The nanobody in this series covers a mostly helical surface of a DUF4810 domain-containing protein from Caulobacteraceae. Tyrosines and small nonpolar side chains lie across that surface, mixed with acidic residues and arginines. Every effect on binding described here is a prediction drawn from computed structures, with nothing measured.

Target sequence: MIRKIASWGLVASAVLSLGACATPARFEWGGYEGALYTYVKKPDRRPGYRQTLETAIAKGRQTDRVAPGLLAELGYLYLEDGDTARAVPLFEEEMRRFPEAKPFMTNVIERAKAMTQTAEVKS

Starting binder: QLQLVESGGGLVQAGGSLRLSCTASGSTGRMGWFRQGPGKEREFVAYIIRLIGKTYYADSVKGRFTISRDNAKNTLYLQMNSLKSEDTAVYYCAAQLVRRGTAYLVWGKGTRVTVSS

Computed backbone of the complex, before any changes:
Amino acid sequence: MIRKIASWGLVASAVLSLGACATPARFEWGGYEGALYTYVKKPDRRPGYRQTLETAIAKGRQTDRVAPGLLAELGYLYLEDGDTARAVPLFEEEMRRFPEAKPFMTNVIERAKAMTQTAEVKS
Amino acid sequence: QLQLVESGGGLVQAGGSLRLSCTASGSTGRMGWFRQGPGKEREFVAYIIRLIGKTYYADSVKGRFTISRDNAKNTLYLQMNSLKSEDTAVYYCAAQLVRRGTAYLVWGKGTRVTVSS
């Protein structure tokens, strides 16, 4: 079984380096752990991973239970695709919902904007 | 061209510890460790997403292995404690690149870890 025990297949456990004793029931994870493991092993599953993130975030927004890190992950996927316009608002929402991430997310946003300013070929 | 060079493998007694390193020639946001034991398929060990600091572990190594990264040195680490004979494998560093919307893995050459009883 490659899923973490703390993730309980569907929900991350507070036993791991998830950062806190916070219970996973407070957040909508939407199958994130399984989707991540699949994507890490099989990079061609990127569209499914993105959709898993989008679905979990949408559900979490409806109930004010967006899980920490998901907005940043989705933003990073867009940044990797060269889509800074979609990435930056997601990073900004991450740090609004999780102020402890603000110093880190601010640095990520600065890097993203700098990458857009360089001569980069988009395909 | 991203290149990954692993080091730190070797022979260690069961219950011992070993630290693997992987130096990357460029920056990447997603890196991890995989391993391949004798006669087995390559399997996931640990993964880190540098930009958000998130880490993940296979169930078989949770609590014993720790993945970390030194951004200044562009180096990924795997601290392996309480080693068992089933941890014997070639350990590969991997990094994910995305080009034109398509994700690829870049692999290192591997470093061998042998755990003897």

Numbering runs sequentially along each chain, without an antibody scheme. Every replacement is in the binder, and each trial builds on, and is compared with, the best design so far.

## Trial 1: Leu51Met

Problem: What does Leu51Met, a move to a flexible, unbranched side chain, do?

Solution: Predicted binding is about the same, so leucine stays. Methionine keeps the contacts with target Tyr76 and Val108 and adds Leu79. The binder also shifts, gaining some packing but losing its Gly29 backbone hydrogen bond to target Tyr76, so the effects may cancel.

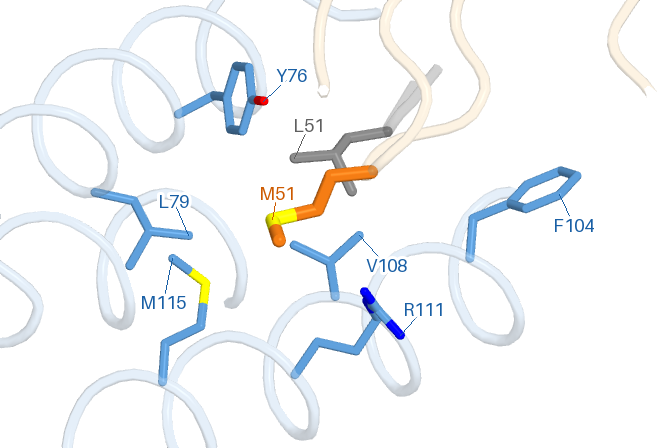
Leu51Met, with the old side chain gray, the new one orange, and target residues including Tyr76, Leu79 and Val108 blue. Only one of the repeated predictions is pictured each time, with dashes for its possible hydrogen bonds; some don't hold up in repeat predictions, and the text doesn't count them.

## Trial 2: Ile52Val + Ala103Leu

Problem: How does Ile52Val + Ala103Leu fare, shrinking one side chain and enlarging another?

Solution: The pair underperforms in silico. Binder Ile52 sits against target Ala72, Glu73 and Phe104, and binder Ala103 against target Pro43. The variant cannot be placed reliably, and neither replacement can be blamed alone.

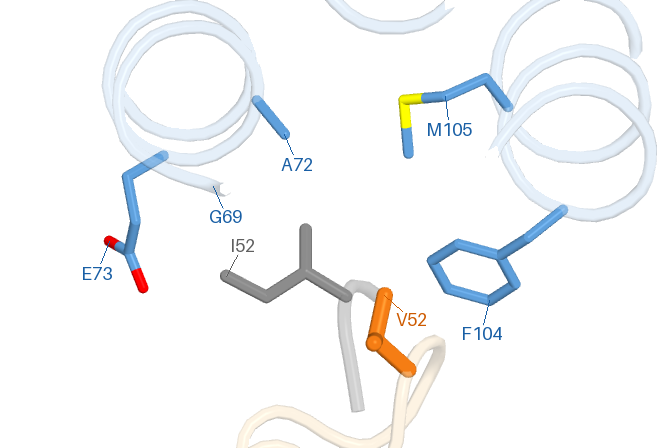
Ile52Val, overlaid on the earlier pose, near target Ala72, Glu73 and Phe104.

## Trial 3: Arg30Gly

Problem: What happens when Arg30Gly removes a charged side chain?

Solution: It is predicted to impair binding. Arginine forms salt bridges with target Glu73 and Glu80 and rests on Tyr39 and Tyr76. Glycine has no side chain to do either, a likely cause, although the variant's pose is uncertain.

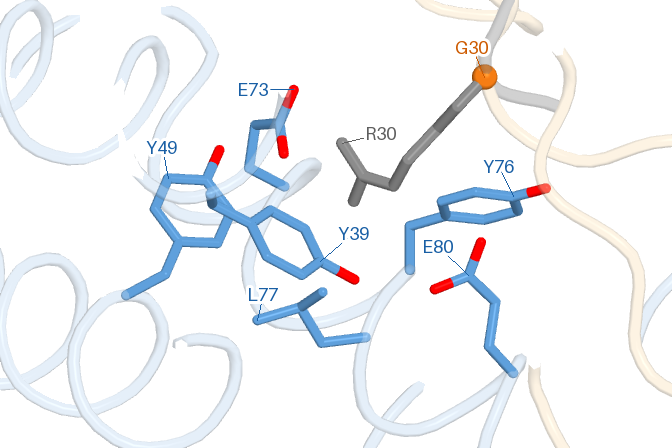
Arg30Gly, overlaid on the earlier pose, with target Tyr39, Glu73, Tyr76 and Glu80.

## Trial 4: Ile52Leu

Problem: Does moving a branch point with Ile52Leu matter?

Solution: The variant is predicted to bind better and becomes the best design so far. Leucine keeps target Ala72 and Phe104 while exchanging Glu73 for Tyr76 and Val108. Nearby contacts rearrange too, but branching farther from the backbone probably suits this nonpolar patch.

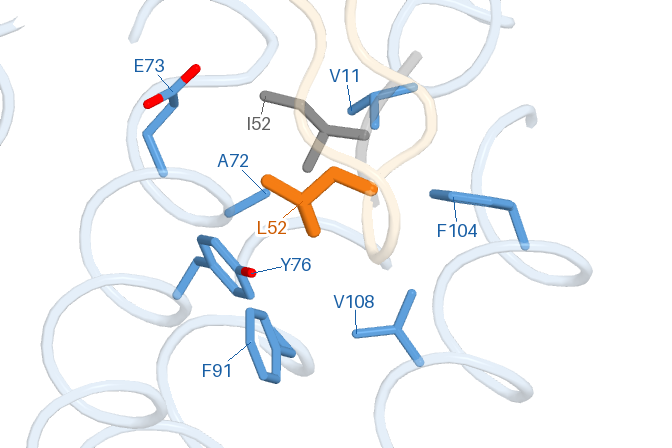
Ile52Leu among target Ala72, Tyr76, Phe104 and Val108.

## Trial 5: Gln96Ile

Problem: What follows when Gln96Ile trades an amide for hydrocarbon?

Solution: The result is a predicted loss. Glutamine both touches target Tyr39 and hydrogen-bonds to it. Isoleucine's side chain cannot form that bond, which may be the reason, though no dependable pose emerges.

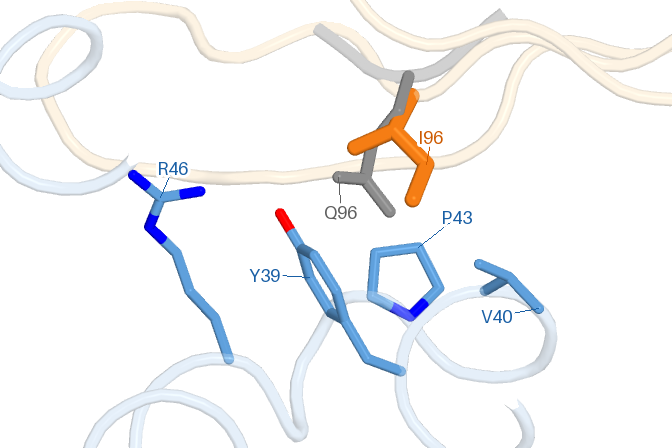
Gln96Ile beside target Tyr39, Val40 and Pro43.

## Trial 6: Gly101Gln

Problem: What comes of adding a polar side chain through Gly101Gln?

Solution: Predicted binding hardly moves, and glycine stays. Glycine only grazes target Arg46 and Asp81, whereas glutamine settles against Asp81. Meanwhile, binder Leu52 loses touch with target Val108, perhaps offsetting the new contact.

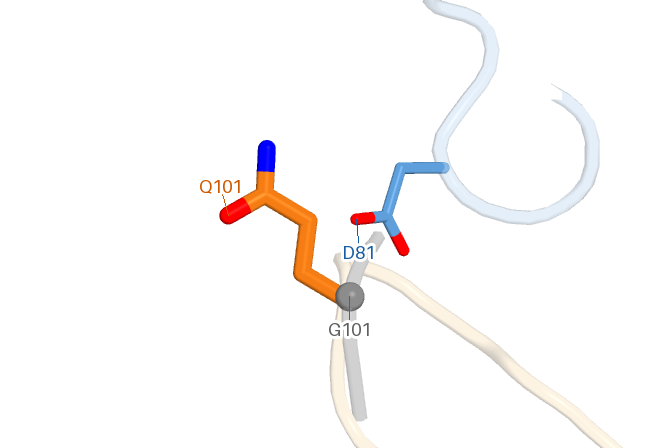
Gly101Gln next to target Asp81.

## Trial 7: Thr55Ser + Gln96Leu

Problem: How does the design respond to Thr55Ser + Gln96Leu?

Solution: It is predicted to bind far worse and has no reliable pose. Binder Thr55 has no steady target partner, while binder Gln96 hydrogen-bonds to target Tyr39. Given trial 5, losing that bond is the likelier cause, but the two replacements are not separated.

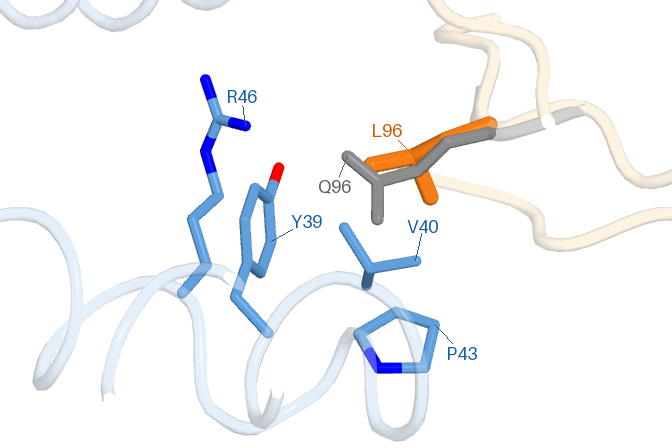
Gln96Leu, overlaid on the earlier pose, near target Tyr39 and Pro43.

## Trial 8: Val98Tyr

Problem: What does an aromatic ring do in Val98Tyr?

Solution: It is predicted to diminish binding sharply. Compact valine fits against target Arg46 and Glu80. Tyrosine may sit poorly beside these charged residues, but its own contacts are too uncertain to tell.

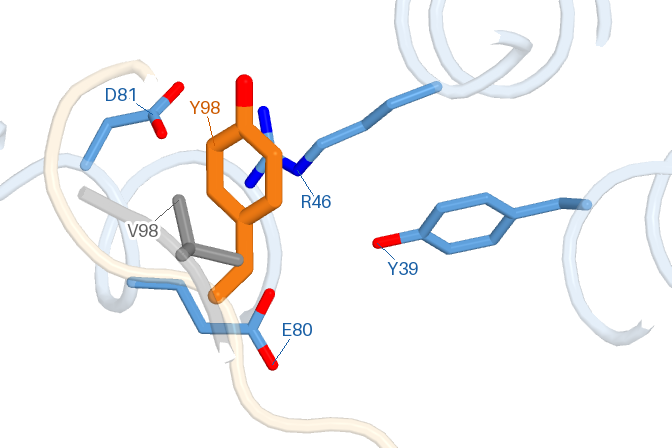
Val98Tyr with target Arg46, Glu80 and Asp81.

## Trial 9: Tyr47Met

Problem: What happens when Tyr47Met exchanges a ring for a flexible chain?

Solution: The variant underperforms in silico. Tyrosine spans Leu36 and Val40 on one target helix, while methionine reaches only Val40. A broad ring may cover this surface more effectively.

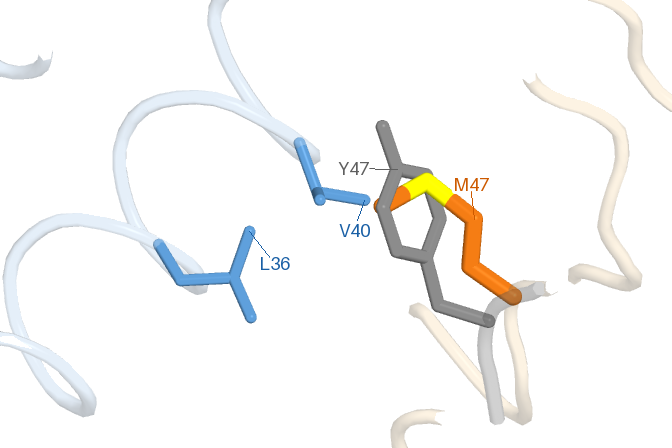
Tyr47Met facing target Leu36 and Val40.

## Trial 10: Leu51Phe

Problem: How does the larger, flatter side chain of Leu51Phe fare?

Solution: It brings a large predicted gain and is carried forward. Leucine touches target Tyr76, Val108 and Arg111. Phenylalanine keeps these and extends to Leu79, Phe91, Ala112 and Met115, with a backbone hydrogen bond to Arg111 as well. The ring appears to fill a mostly hydrophobic pocket between helices, outweighing binder Leu52's lost contact with target Val108.

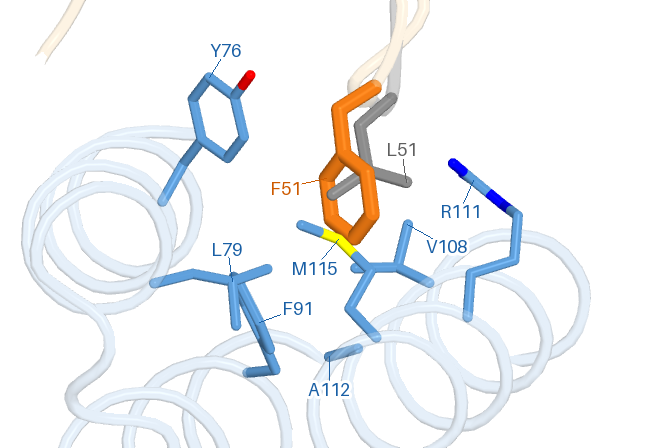
Leu51Phe among target Tyr76, Leu79, Phe91, Val108, Arg111, Ala112 and Met115.

## Trial 11: Thr55Met

Problem: Does lengthening a side chain with Thr55Met make a difference?

Solution: The two designs are about level in silico, so threonine stays. Neither residue makes a lasting contact with the target, which probably explains the tolerance.

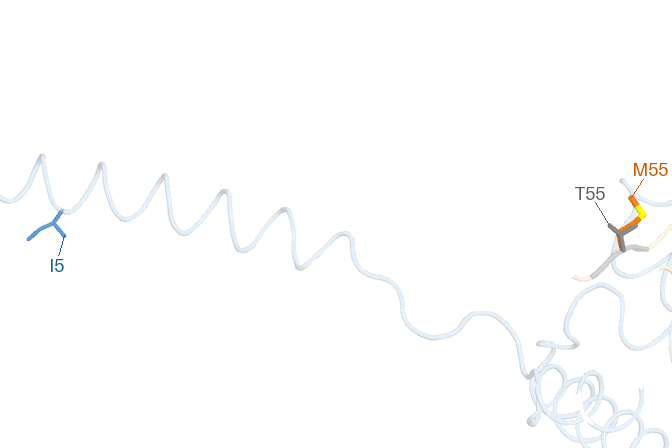
Thr55Met shown with target Ile5.

## Trial 12: Tyr47Phe + Phe51Arg

Problem: What results when Tyr47Phe + Phe51Arg removes a hydroxyl and adds a charge?

Solution: The pair is predicted to impair binding severely. Binder Tyr47 lies on target Val40, and binder Phe51 occupies the hydrophobic pocket. Arginine would plausibly be unwelcome there, especially beside target Arg111, but the pose is unresolved and neither replacement is tested alone.

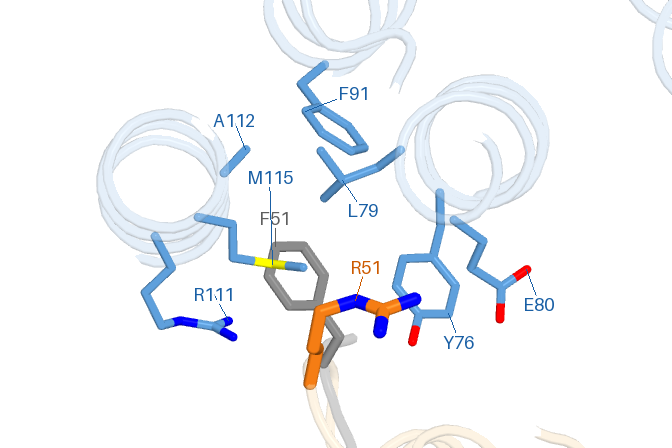
Phe51Arg, overlaid on the earlier pose, with target Tyr76, Phe91 and Arg111.

## Trial 13: Tyr47Gln

Problem: What is the effect of the amide introduced by Tyr47Gln?

Solution: A large predicted loss follows, with no trustworthy pose. Tyrosine covers target Val40, whose nonpolar side chain offers an amide no hydrogen-bonding partner. Together with the methionine result, this suggests a preference for a broad, largely nonpolar side chain.

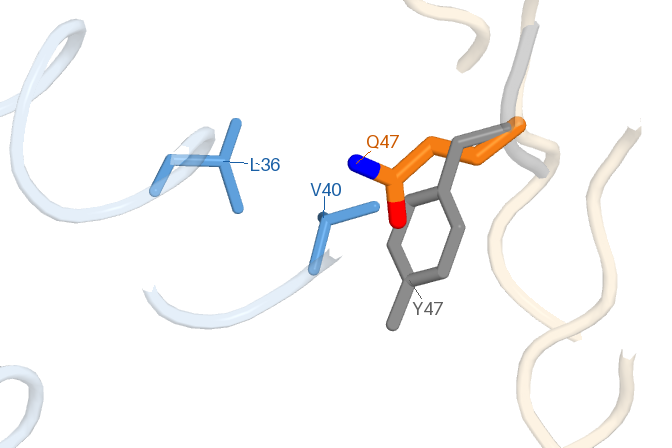
Tyr47Gln, overlaid on the earlier pose, beside target Leu36 and Val40.

## Trial 14: Val98Gln

Problem: How does a longer, polar side chain behave in Val98Gln?

Solution: This variant underperforms badly in silico. Valine's packing against target Arg46 and Glu80 gives way to an uncertain placement. Polarity alone seems insufficient near these charges, though the contacts do not explain the size of the loss.

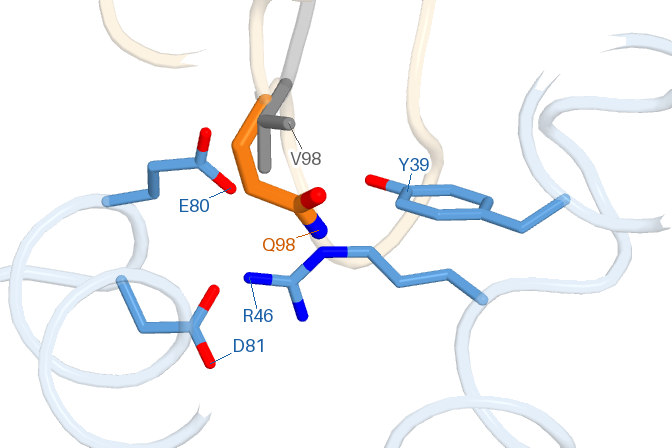
Val98Gln near target Arg46, Glu80 and Asp81.

## Trial 15: Phe51Trp

Problem: What does Phe51Trp, a still larger ring system, do?

Solution: It is predicted to bind worse. Tryptophan retains target Tyr76, Leu79, Val108 and Arg111 but loses Phe91, Ala112, Met115 and the backbone hydrogen bond. It may be too bulky to seat as fully as phenylalanine.

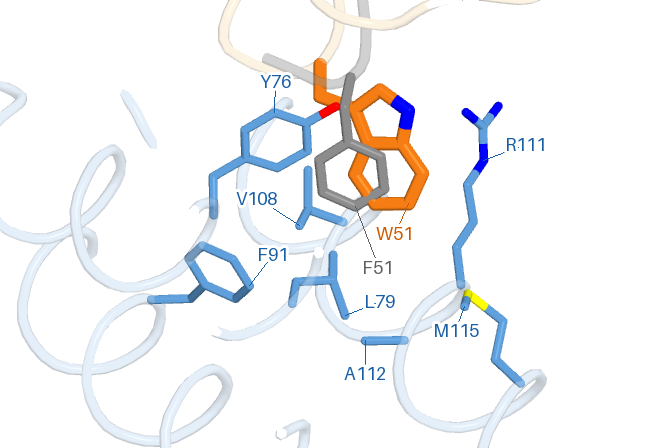
Phe51Trp with target Tyr76, Phe91, Ala112 and Met115.

## Trial 16: Leu52Ile + Leu105Val

Problem: How do the chemically conservative replacements Leu52Ile + Leu105Val fare?

Solution: Together they are predicted to diminish binding greatly. Binder Leu52 here touches target Ala72, Glu73 and Tyr76, while isoleucine meets only Gly69. Binder residue 105 keeps target Pro43, but binder Gln96 loses its hydrogen bond to target Tyr39. Trial 4 points toward position 52, although Leu105Val may contribute.

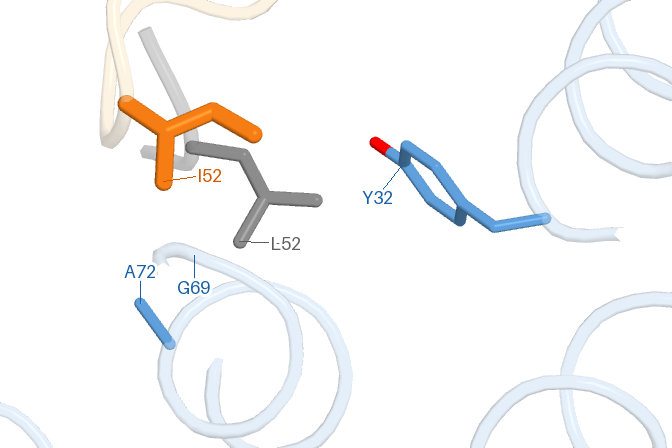
Leu52Ile near target Tyr32, Gly69 and Ala72, with the old binder overlaid on the new pose.

## Trial 17: Gly29Ala

Problem: What does the single added methyl group of Gly29Ala change?

Solution: It causes a large predicted loss. Glycine just brushes target Tyr76, whereas alanine presses against it and the binder shifts. Binder Ile49 loses target Tyr76, and binder Phe51 loses both its packing and its hydrogen bond with target Arg111. Glycine's small size or backbone freedom may let those residues settle.

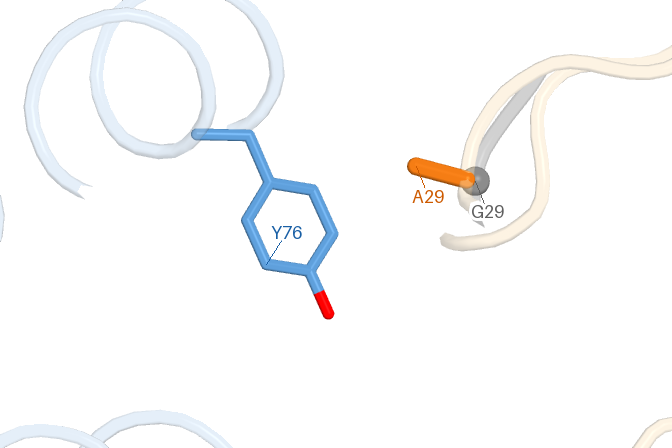
Gly29Ala beside target Tyr76, with the old binder overlaid on the new pose.

## Trial 18: Phe51Ile

Problem: What happens with the branched aliphatic side chain of Phe51Ile?

Solution: The design is predicted to bind much worse. Of phenylalanine's target partners, isoleucine keeps only Tyr76 and Val108, apparently leaving the pocket underfilled. Binder Arg50 also ends up near target Arg111, where the like charges may repel.

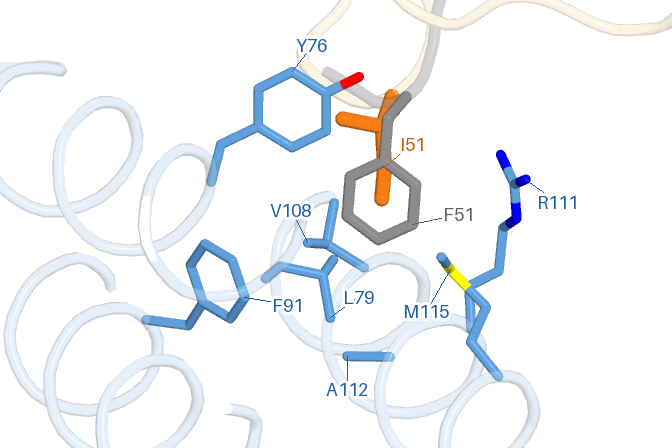
Phe51Ile among target Tyr76, Phe91, Val108 and Arg111.

## Trial 19: Gly53Val + Val98Lys

Problem: How does Gly53Val + Val98Lys fare, adding nonpolar bulk and a positive charge?

Solution: The pair is predicted to improve binding, and both are kept. Binder Val53 reaches target Phe104, where glycine has no steady contact. At position 98, valine's packing on target Arg46 and Glu80 gives way to lysine's salt bridge with Asp81 and hydrogen bond to the Glu80 backbone, despite the like charge of Arg46 nearby. Binder Gln96 also gains target Pro43. Either replacement, or both, could be responsible.

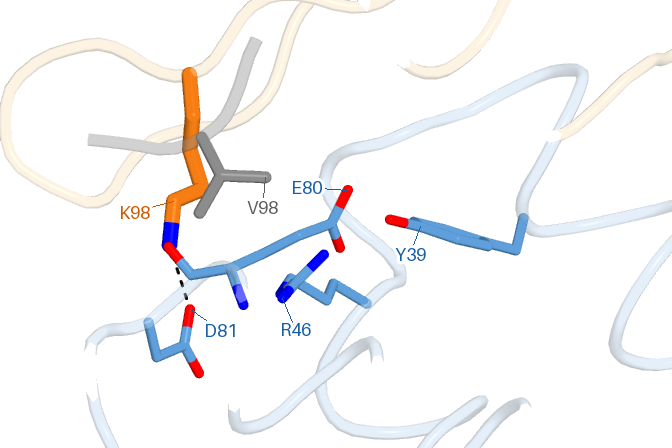
Val98Lys with target Arg46, Glu80 and Asp81.

## What this target wants

The overall best design carries Leu51Phe + Ile52Leu + Gly53Val + Val98Lys. It is predicted to bind far better than the start, with a confidently modeled interface.

Final binder: QLQLVESGGGLVQAGGSLRLSCTASGSTGRMGWFRQGPGKEREFVAYIIRFLVKTYYADSVKGRFTISRDNAKNTLYLQMNSLKSEDTAVYYCAAQLKRRGTAYLVWGKGTRVTVSS

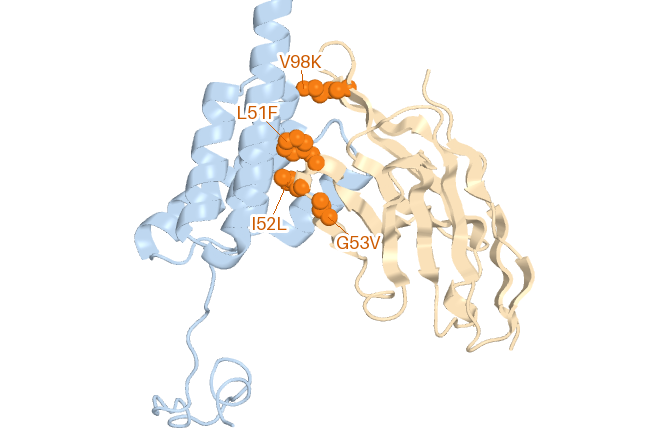
The final complex, with the target pale blue, the binder pale orange and side chains that differ from the start as orange spheres.

The predictions favor closely fitted hydrophobic side chains around target Tyr76 and Val108. Phenylalanine does best at binder position 51, ahead of both smaller aliphatic residues and larger tryptophan, and leucine beats isoleucine at 52. Elsewhere, binder Tyr47 is the preferred cover for target Val40.

They also favor specific polar partners: binder Arg30 for target Glu80, and binder Gln96 for target Tyr39. Binder Lys98, reaching target Asp81, is supported only in combination with binder Val53.

The choices to avoid in the binder, by these predictions, are alanine in place of Gly29, removal of the Arg30 side chain, methionine or glutamine at 47, an aliphatic residue at 96, and tyrosine or glutamine at 98.